# Mutating a minibinder against an ArsR-type protein

The target is an HTH arsR-type domain-containing protein from the TACK group.

Target sequence: MKSLEIFLEGISNSAKKIIYRGVDQCYNMEKLERLASFFDALRSPTRLKILQVVAETDRPLHIEAVAKMLGINYAAIYRHIQALRQQGLLKVYEVGRSRVLALTRPQLLRQLLELADKFLSEAQG

Starting binder: MSLEELKKFLFELEDFIMDYIFERNPDIDPDDENSEAFQEANAFYEYFKGQKDAAWEIGSKEAFEEAIEEIIEYFKERFLQ

Backbone model:
């Protein structure tokens, strides 16, 4: 199918410039949307608490145990976990019949939150 | 499917059904535990856990196949009408 290639070869440089400008703007907006989704996963105090609890433990935690610690049911923690999982902040894996949680990048997460704390401290005062 | 593949599929089935329940109501606040979707998800999880635990107690390939069949039937009866 060479019809598209022939069409593209016939396009003037001005038209190609317009096409490339549109592609660049679409790419930049898509990246911003991915970044926004990443931070949206962190905007919940509950999800931040899940990350904190997992980070403070040196062993993977059973999902039902974390739910109990937070006082929420399984369906609720499942939704929070999936939001974190989708953004690569948390991983879930199986140990026997149980599912457990671990941070994907614990040092990177700690550094991110420390930077956020610096922003919060400066804004307050 | 090997026994280990069946065990993995069982957890994949948990994810599929839980995600199905919530994707029907994508605007649900995860902190609102009393919505119908959360009630359906918790009921499914209790059923799923029962089937999973029973299969694990028996430990045979056939027990896991039966648990999977029962969970799929639960899904069909409650959500695919």
């Amino acid at each position: 199918m060479k019809s598209l290639e022939i069409f593209l070869e016939g396009i003037s440089n001005s038209a190609k410039k317009i096409i490339y400008r549109g592609v660049d703007q679409c790419y930049n907006m898509e990246k911003l949307e991915r970044l926004a989704s990443f931070f949206d996963a962190l905007r919940s105090p509950t999800r931040l608490k899940i990350l904190q609890v997992v980070a403070e433990t040196d062993r993977p935690l059973h999902i039902e145990a974390v739910a109990k610690m937070l006082g929420i049911n399984y369906a609720a923690i499942y939704r929070h976990i999936q939001a974190l999982r989708q953004q690569g902040l948390l991983k879930v894996y199986e140990v026997g019949r149980s599912r457990v949680l671990a941070l994907t990048r614990p040092q990177l997460l700690r550094q991110l939150l420390e930077l956020a704390d610096k922003f919060l401290s400066e804004a307050q005062g | 499917m090997s026994l280990e593949e069946l065990k993995k599929f069982l957890f994949e089935l948990e994810d599929f059904i839980m995600d199905y329940i919530f994707e029907r109501n994508p605007d649900i606040d995860p902190d609102d535990e009393n919505s119908e979707a959360f009630q359906e998800a918790n009921a499914f999880y209790e059923y799923f856990k029962g089937q999973k635990d029973a299969a694990w107690e028996i430990g045979s390939k056939e027990a896991f196949e039966e648990a999977i069949e029962e969970i799929i039937e639960y899904f069909k009866e409650r959500f695919l009408q």

Every structure and binding change here is computed rather than measured, reflecting how a structure prediction model rates each variant's interface.

1. What does F38→N do in the binder's second helix, where phenylalanine rests against target A75, A76 and R79? Prediction: binding strengthens, and this candidate becomes the incumbent, the design that later mutations build on. N38 hydrogen-bonds to target N73, while binder I28 and E33 gain hydrogen bonds to target R79 and N73, respectively. A small polar side chain may let the neighboring loop settle closer.

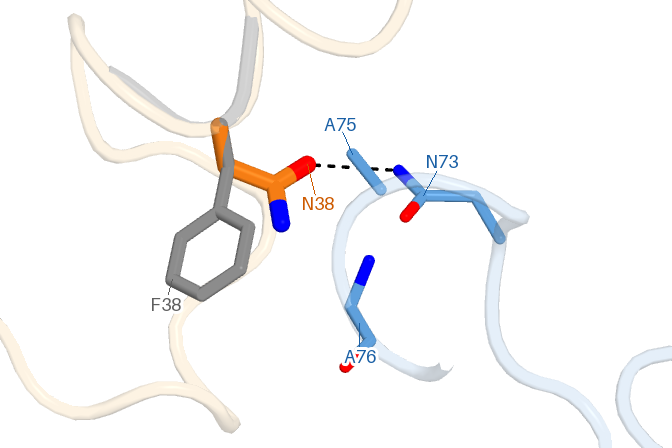
F38→N near target N73, A75 and A76, with the old side chain overlaid in gray, the new one orange and target residues blue. Each close-up shows one of several predicted models, with close polar atoms joined by dashes; the text follows the consensus of the predictions, so the two can differ.

2. What if I28→S, N38→D and Y45→F come together? The loop backbone at I28 hydrogen-bonds to target R79; in helix 2, N38 bonds to target N73, and Y45 to target E64 while touching Y74. Prediction: binding is about the same, so the incumbent stays. S28 adds a side-chain bond to R79, and D38 still reaches N73. F45 loses the bond to E64, which forms a salt bridge with binder K49. Gains and losses may cancel.

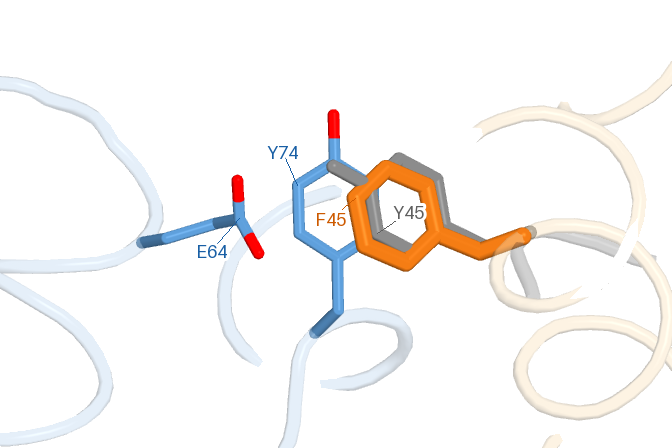
Y45→F beside target E64 and Y74.

3. How do I28→S and Y45→F fare with E57→D instead, shortening a helix 2 glutamate that only grazes target R97? Prediction: the trio strengthens binding and becomes the incumbent. D57 forms a salt bridge with R97, and the S28 and K49 contacts reappear. Either D57 helps, or D38 was masking a benefit of the shared mutations.

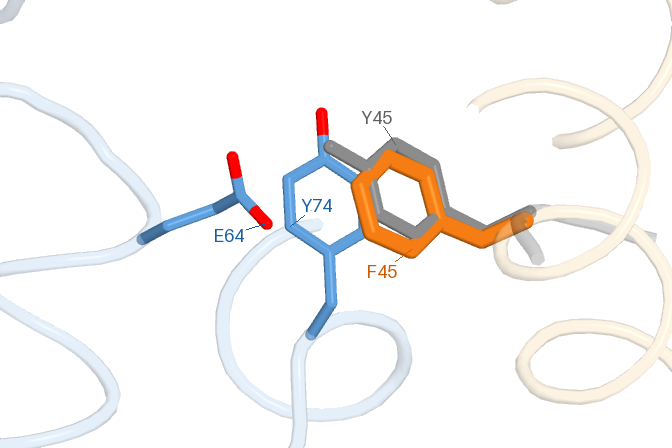
Y45→F with target E64 and Y74.

4. What follows from D19→N and W56→F? In helix 1, D19 hydrogen-bonds to target Y78 and Q82; in helix 2, W56 lies against target G96 and R97. Prediction: binding hardly changes, and neither mutation is kept. N19 gives up those bonds, which seem dispensable, while the smaller ring of F56 covers the same residues as tryptophan.

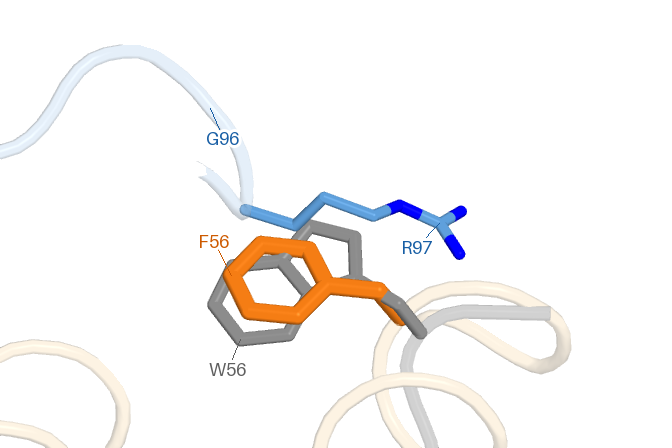
W56→F beside target G96 and R97.

5. Does N25→Q matter, at a loop position that just brushes target R79? Prediction: binding stays level, and the incumbent stands. The longer amide also only skims R79, apparently finding no new partner.

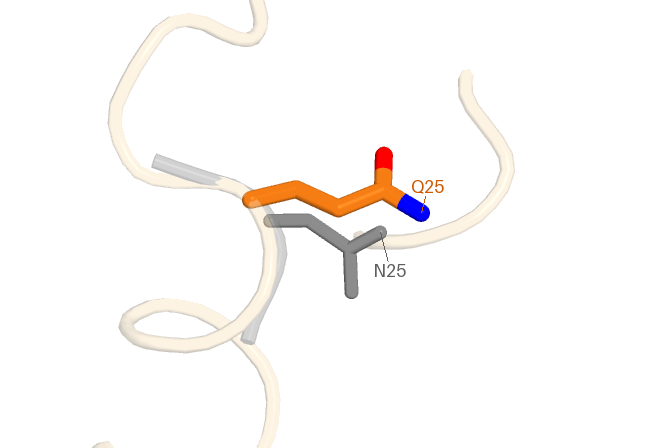
N25→Q, with no target residue close enough to draw.

6. What about D19→R, D31→S and W56→Y? D19 bonds to target Y78 and Q82, loop residue D31 bonds to target T46 and H80, and W56 covers target G96 and R97. Prediction: binding weakens, so the candidate is dropped. Y56 adds a bond to the G96 backbone, but R19 has no steady partner and S31 loses the aspartate's bonds. Since positions 19 and 56 tolerated earlier changes, losing D31 is a plausible cause, though arginine may also suit this arginine-rich surface poorly.

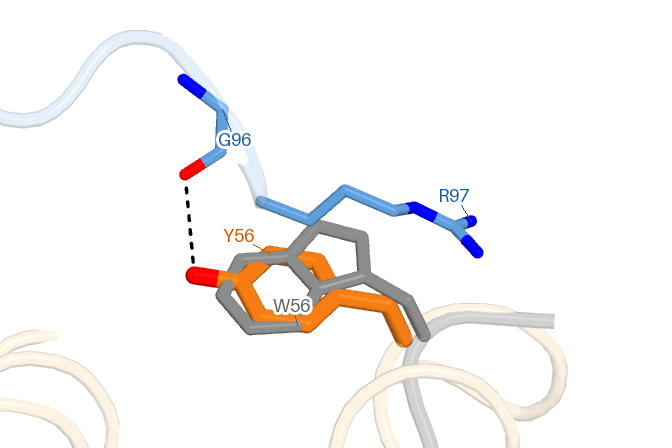
W56→Y beside target G96 and R97.

7. What does W56→F do alone, where tryptophan meets target G96 and R97? Prediction: binding is essentially unchanged, and W56 stays. Phenylalanine preserves the contacts, suggesting that a smaller flat ring is enough to lie against the glycine.

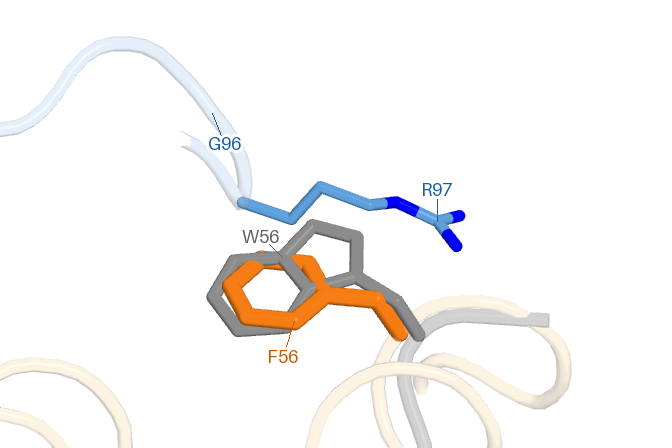
W56→F with target G96 and R97.

8. How do M18→L and N34→E play out? M18 in helix 1 nestles against target Y74, A75 and Y78, while loop residue N34 has no lasting target contact. Prediction: binding holds steady, and the incumbent remains. L18 touches only Y78, and E34 stays unengaged. A new backbone hydrogen bond from binder D15 to target Y78 may offset the reduced packing.

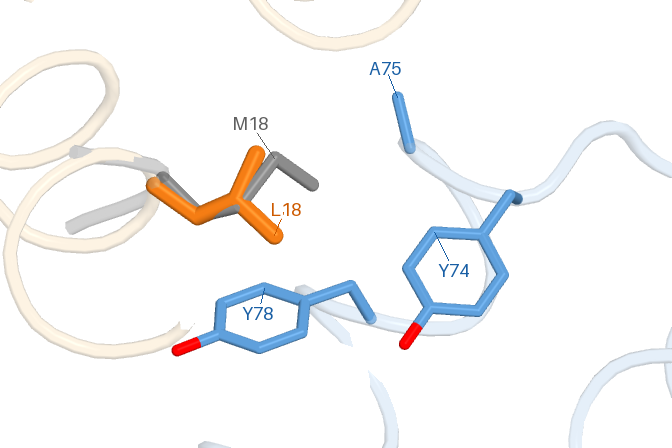
M18→L among target Y74, A75 and Y78.

9. What happens with D19→N alone, at the aspartate bonded to target Y78 and Q82? Prediction: there is little effect on binding, and D19 stays. N19 makes only glancing contact, again implying that these hydrogen bonds contribute little.

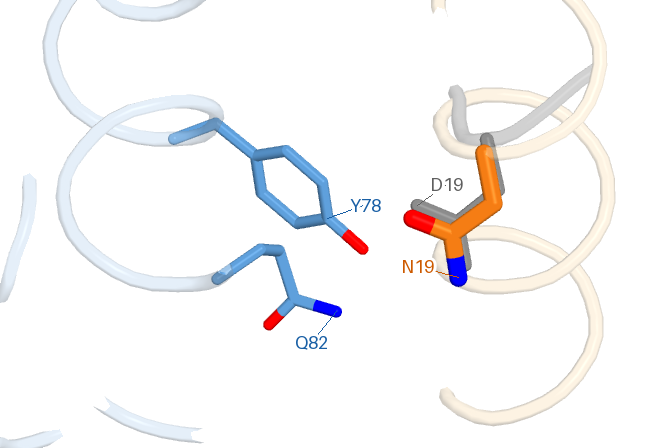
D19→N near target Y78 and Q82.

10. What comes of N25→A, at the fringe of target R79, plus W56→K, replacing the ring over target G96 and R97? Prediction: binding weakens sharply, and the pair is discarded. A25 remains peripheral, K56 loses G96, and binder F11 shifts from target R97 to S98. The likelier culprit is K56, which trades a flat surface for a positive charge beside an arginine.

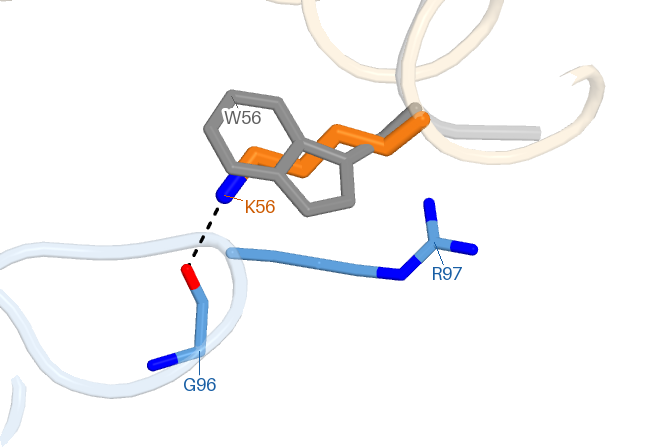
W56→K beside target G96 and R97.

11. Where do D19→S, P30→D and D31→R lead? D19 bonds to target Y78 and Q82; in the loop, P30 leans on target R79, and D31 bonds to target T46 and H80. Prediction: this set weakens binding and is not kept. S19 scarcely reaches Y78, D30 still meets R79, and R31 has no stable contact. Suspicion again falls on losing D31, although D19 is also replaced both times.

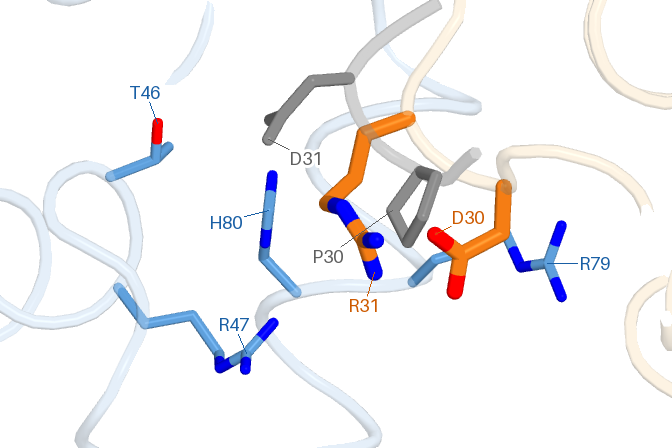
P30→D and D31→R near target T46, R47, R79 and H80.

12. What if helix 2 takes N38→Q, F45→Y and D57→E? N38 bonds to target N73, F45 contacts target E64 and Y74, and D57 pairs with target R97. Prediction: binding weakens, leaving the incumbent in place. Y45 regains its bond to E64 and E57 keeps the salt bridge, but Q38 leaves N73 for target A75. Binder D31 and E33 also lose their hold on target T46 and I72, so the longer amide may displace the loop, though the reversions could contribute.

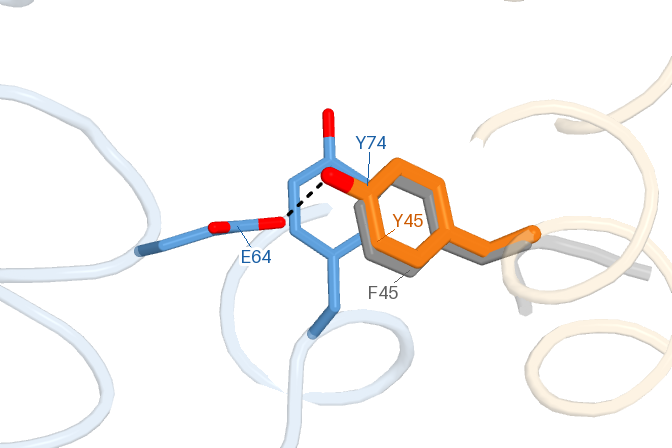
F45→Y beside target E64 and Y74.

13. How does helix 2 respond to F45→V, D53→W and W56→V? F45 sits against target E64 and Y74, D53 forms a salt bridge with target R97, and W56 spans target G96 and R97. Prediction: binding weakens greatly, and the incumbent stays. V45 loses E64, V56 loses G96, and W53 touches R97 without balancing its charge. Lost packing and lost charge pairing probably add up.

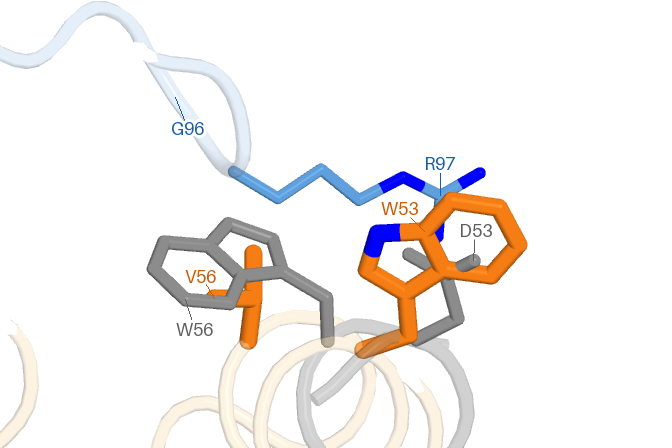
W56→V and D53→W near target G96 and R97.

14. What is the effect of P30→Q and Q39→L? The loop proline rests on target R79, while Q39 in helix 2 has no regular target partner. Prediction: the pair strengthens binding, making a new incumbent. Q30 keeps R79 and hydrogen-bonds to target R47, while binder N25 and E33 gain bonds to target R79 and N73. Glutamine's polar reach is the visible explanation, but L39, though still without steady contact, might help by stabilizing its helix.

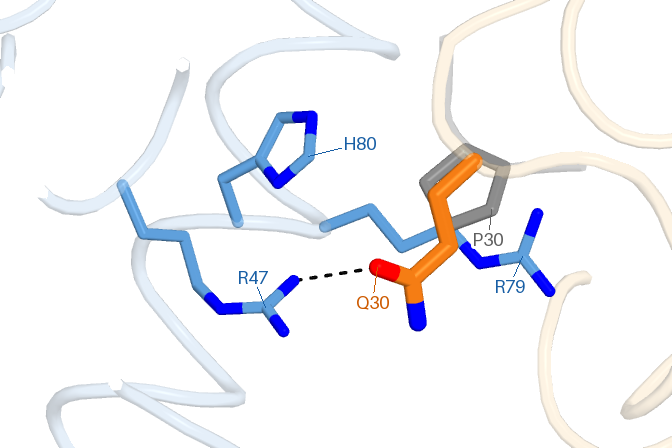
P30→Q near target R47, R79 and H80.

15. What do E14→F, E33→D and W56→Y bring? E14 in helix 1 bonds to target Y74 and pairs with R99, loop residue E33 touches target I72 and bonds to N73, and W56 covers target G96 and R97. Prediction: binding weakens, and none is kept. F14 lies against target Y74 and Y78 but forfeits the salt bridge, while the shorter D33 hardly reaches N73. These polar losses seem to outweigh Y56's added bond to the G96 backbone.

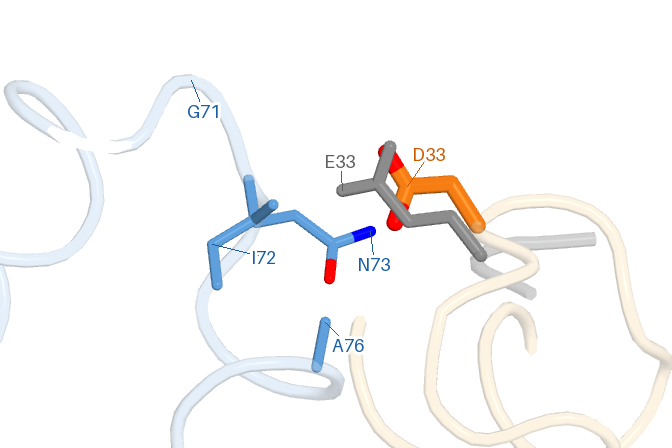
E33→D near target G71, I72, N73 and A76.

16. How about F11→W, D15→I and P26→S? In helix 1, F11 contacts target E94, R97 and R99, and D15 bonds to target Y78 and forms salt bridges with R85 and R99; loop residue P26 skims target R79. Prediction: binding weakens severely, so the incumbent holds. W11 broadens its contacts and S26 stays marginal, but I15 merely rests against R99. Removing the negative charge between the arginines is the likeliest cause.

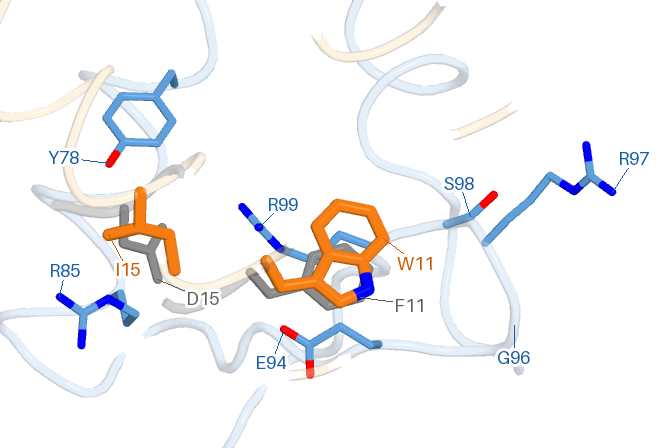
F11→W and D15→I near target Y78, R85, E94, R97 and R99.

17. What results from D15→Y and Q30→D? D15 engages target Y78, R85 and R99, while Q30 bonds to target R47 and touches R79. Prediction: the candidate weakens binding and is set aside. D30 gains salt bridges to R47 and R79, whereas Y15 touches Y78 and hydrogen-bonds to R99 but cannot pair charges. This again suggests that position 15 needs its acid.

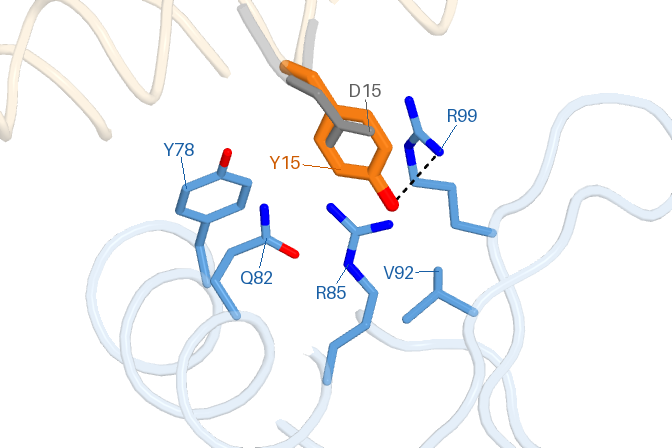
D15→Y near target Y78, Q82, R85, V92 and R99.

The best design overall is candidate 14, carrying I28→S, P30→Q, F38→N, Q39→L, Y45→F and E57→D. It is predicted to bind far more strongly than the start, with a confidently modelled interface.

Final binder: MSLEELKKFLFELEDFIMDYIFERNPDSDQDDENSEANLEANAFFEYFKGQKDAAWDIGSKEAFEEAIEEIIEYFKERFLQ

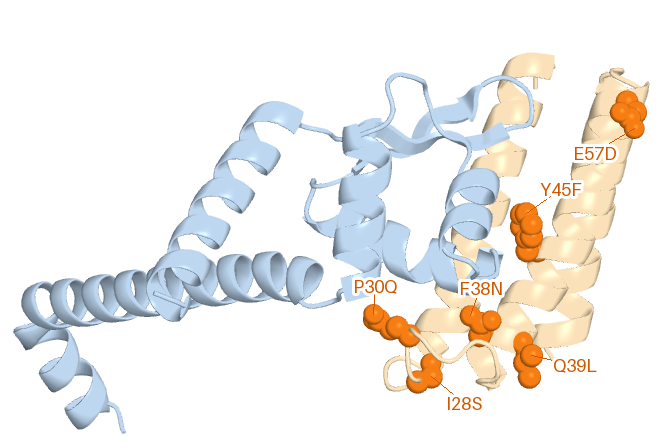
The final complex, with the target pale blue, the binder pale orange and the mutated side chains as orange spheres.

The predictions favor acids facing this target's arginines: binder D15 at R85 and R99, E14 at R99, and D53 and D57 at R97. They also favor an aromatic ring at binder position 56, either tryptophan or phenylalanine, over target G96 and R97. Binder F11, M18, F22 and F45 supply further packing, with leucine tolerated at 18.

In and beside the binder's loop, the favored side chains are polar and of suitable length: S28 for target R79, Q30 for target R47, D31 for target T46 and H80, and E33 and N38 for target N73. Conservative changes at binder positions 19 and 25 make little predicted difference.

The predictions argue against uncharged replacements for binder E14, D15, D31 or D53, positive charges at 19, 31 or 56, valine at 45 or 56, a shorter side chain at 33 and a longer one at 38. Each of these warnings comes from combined mutations, so the blame on any one position remains an inference.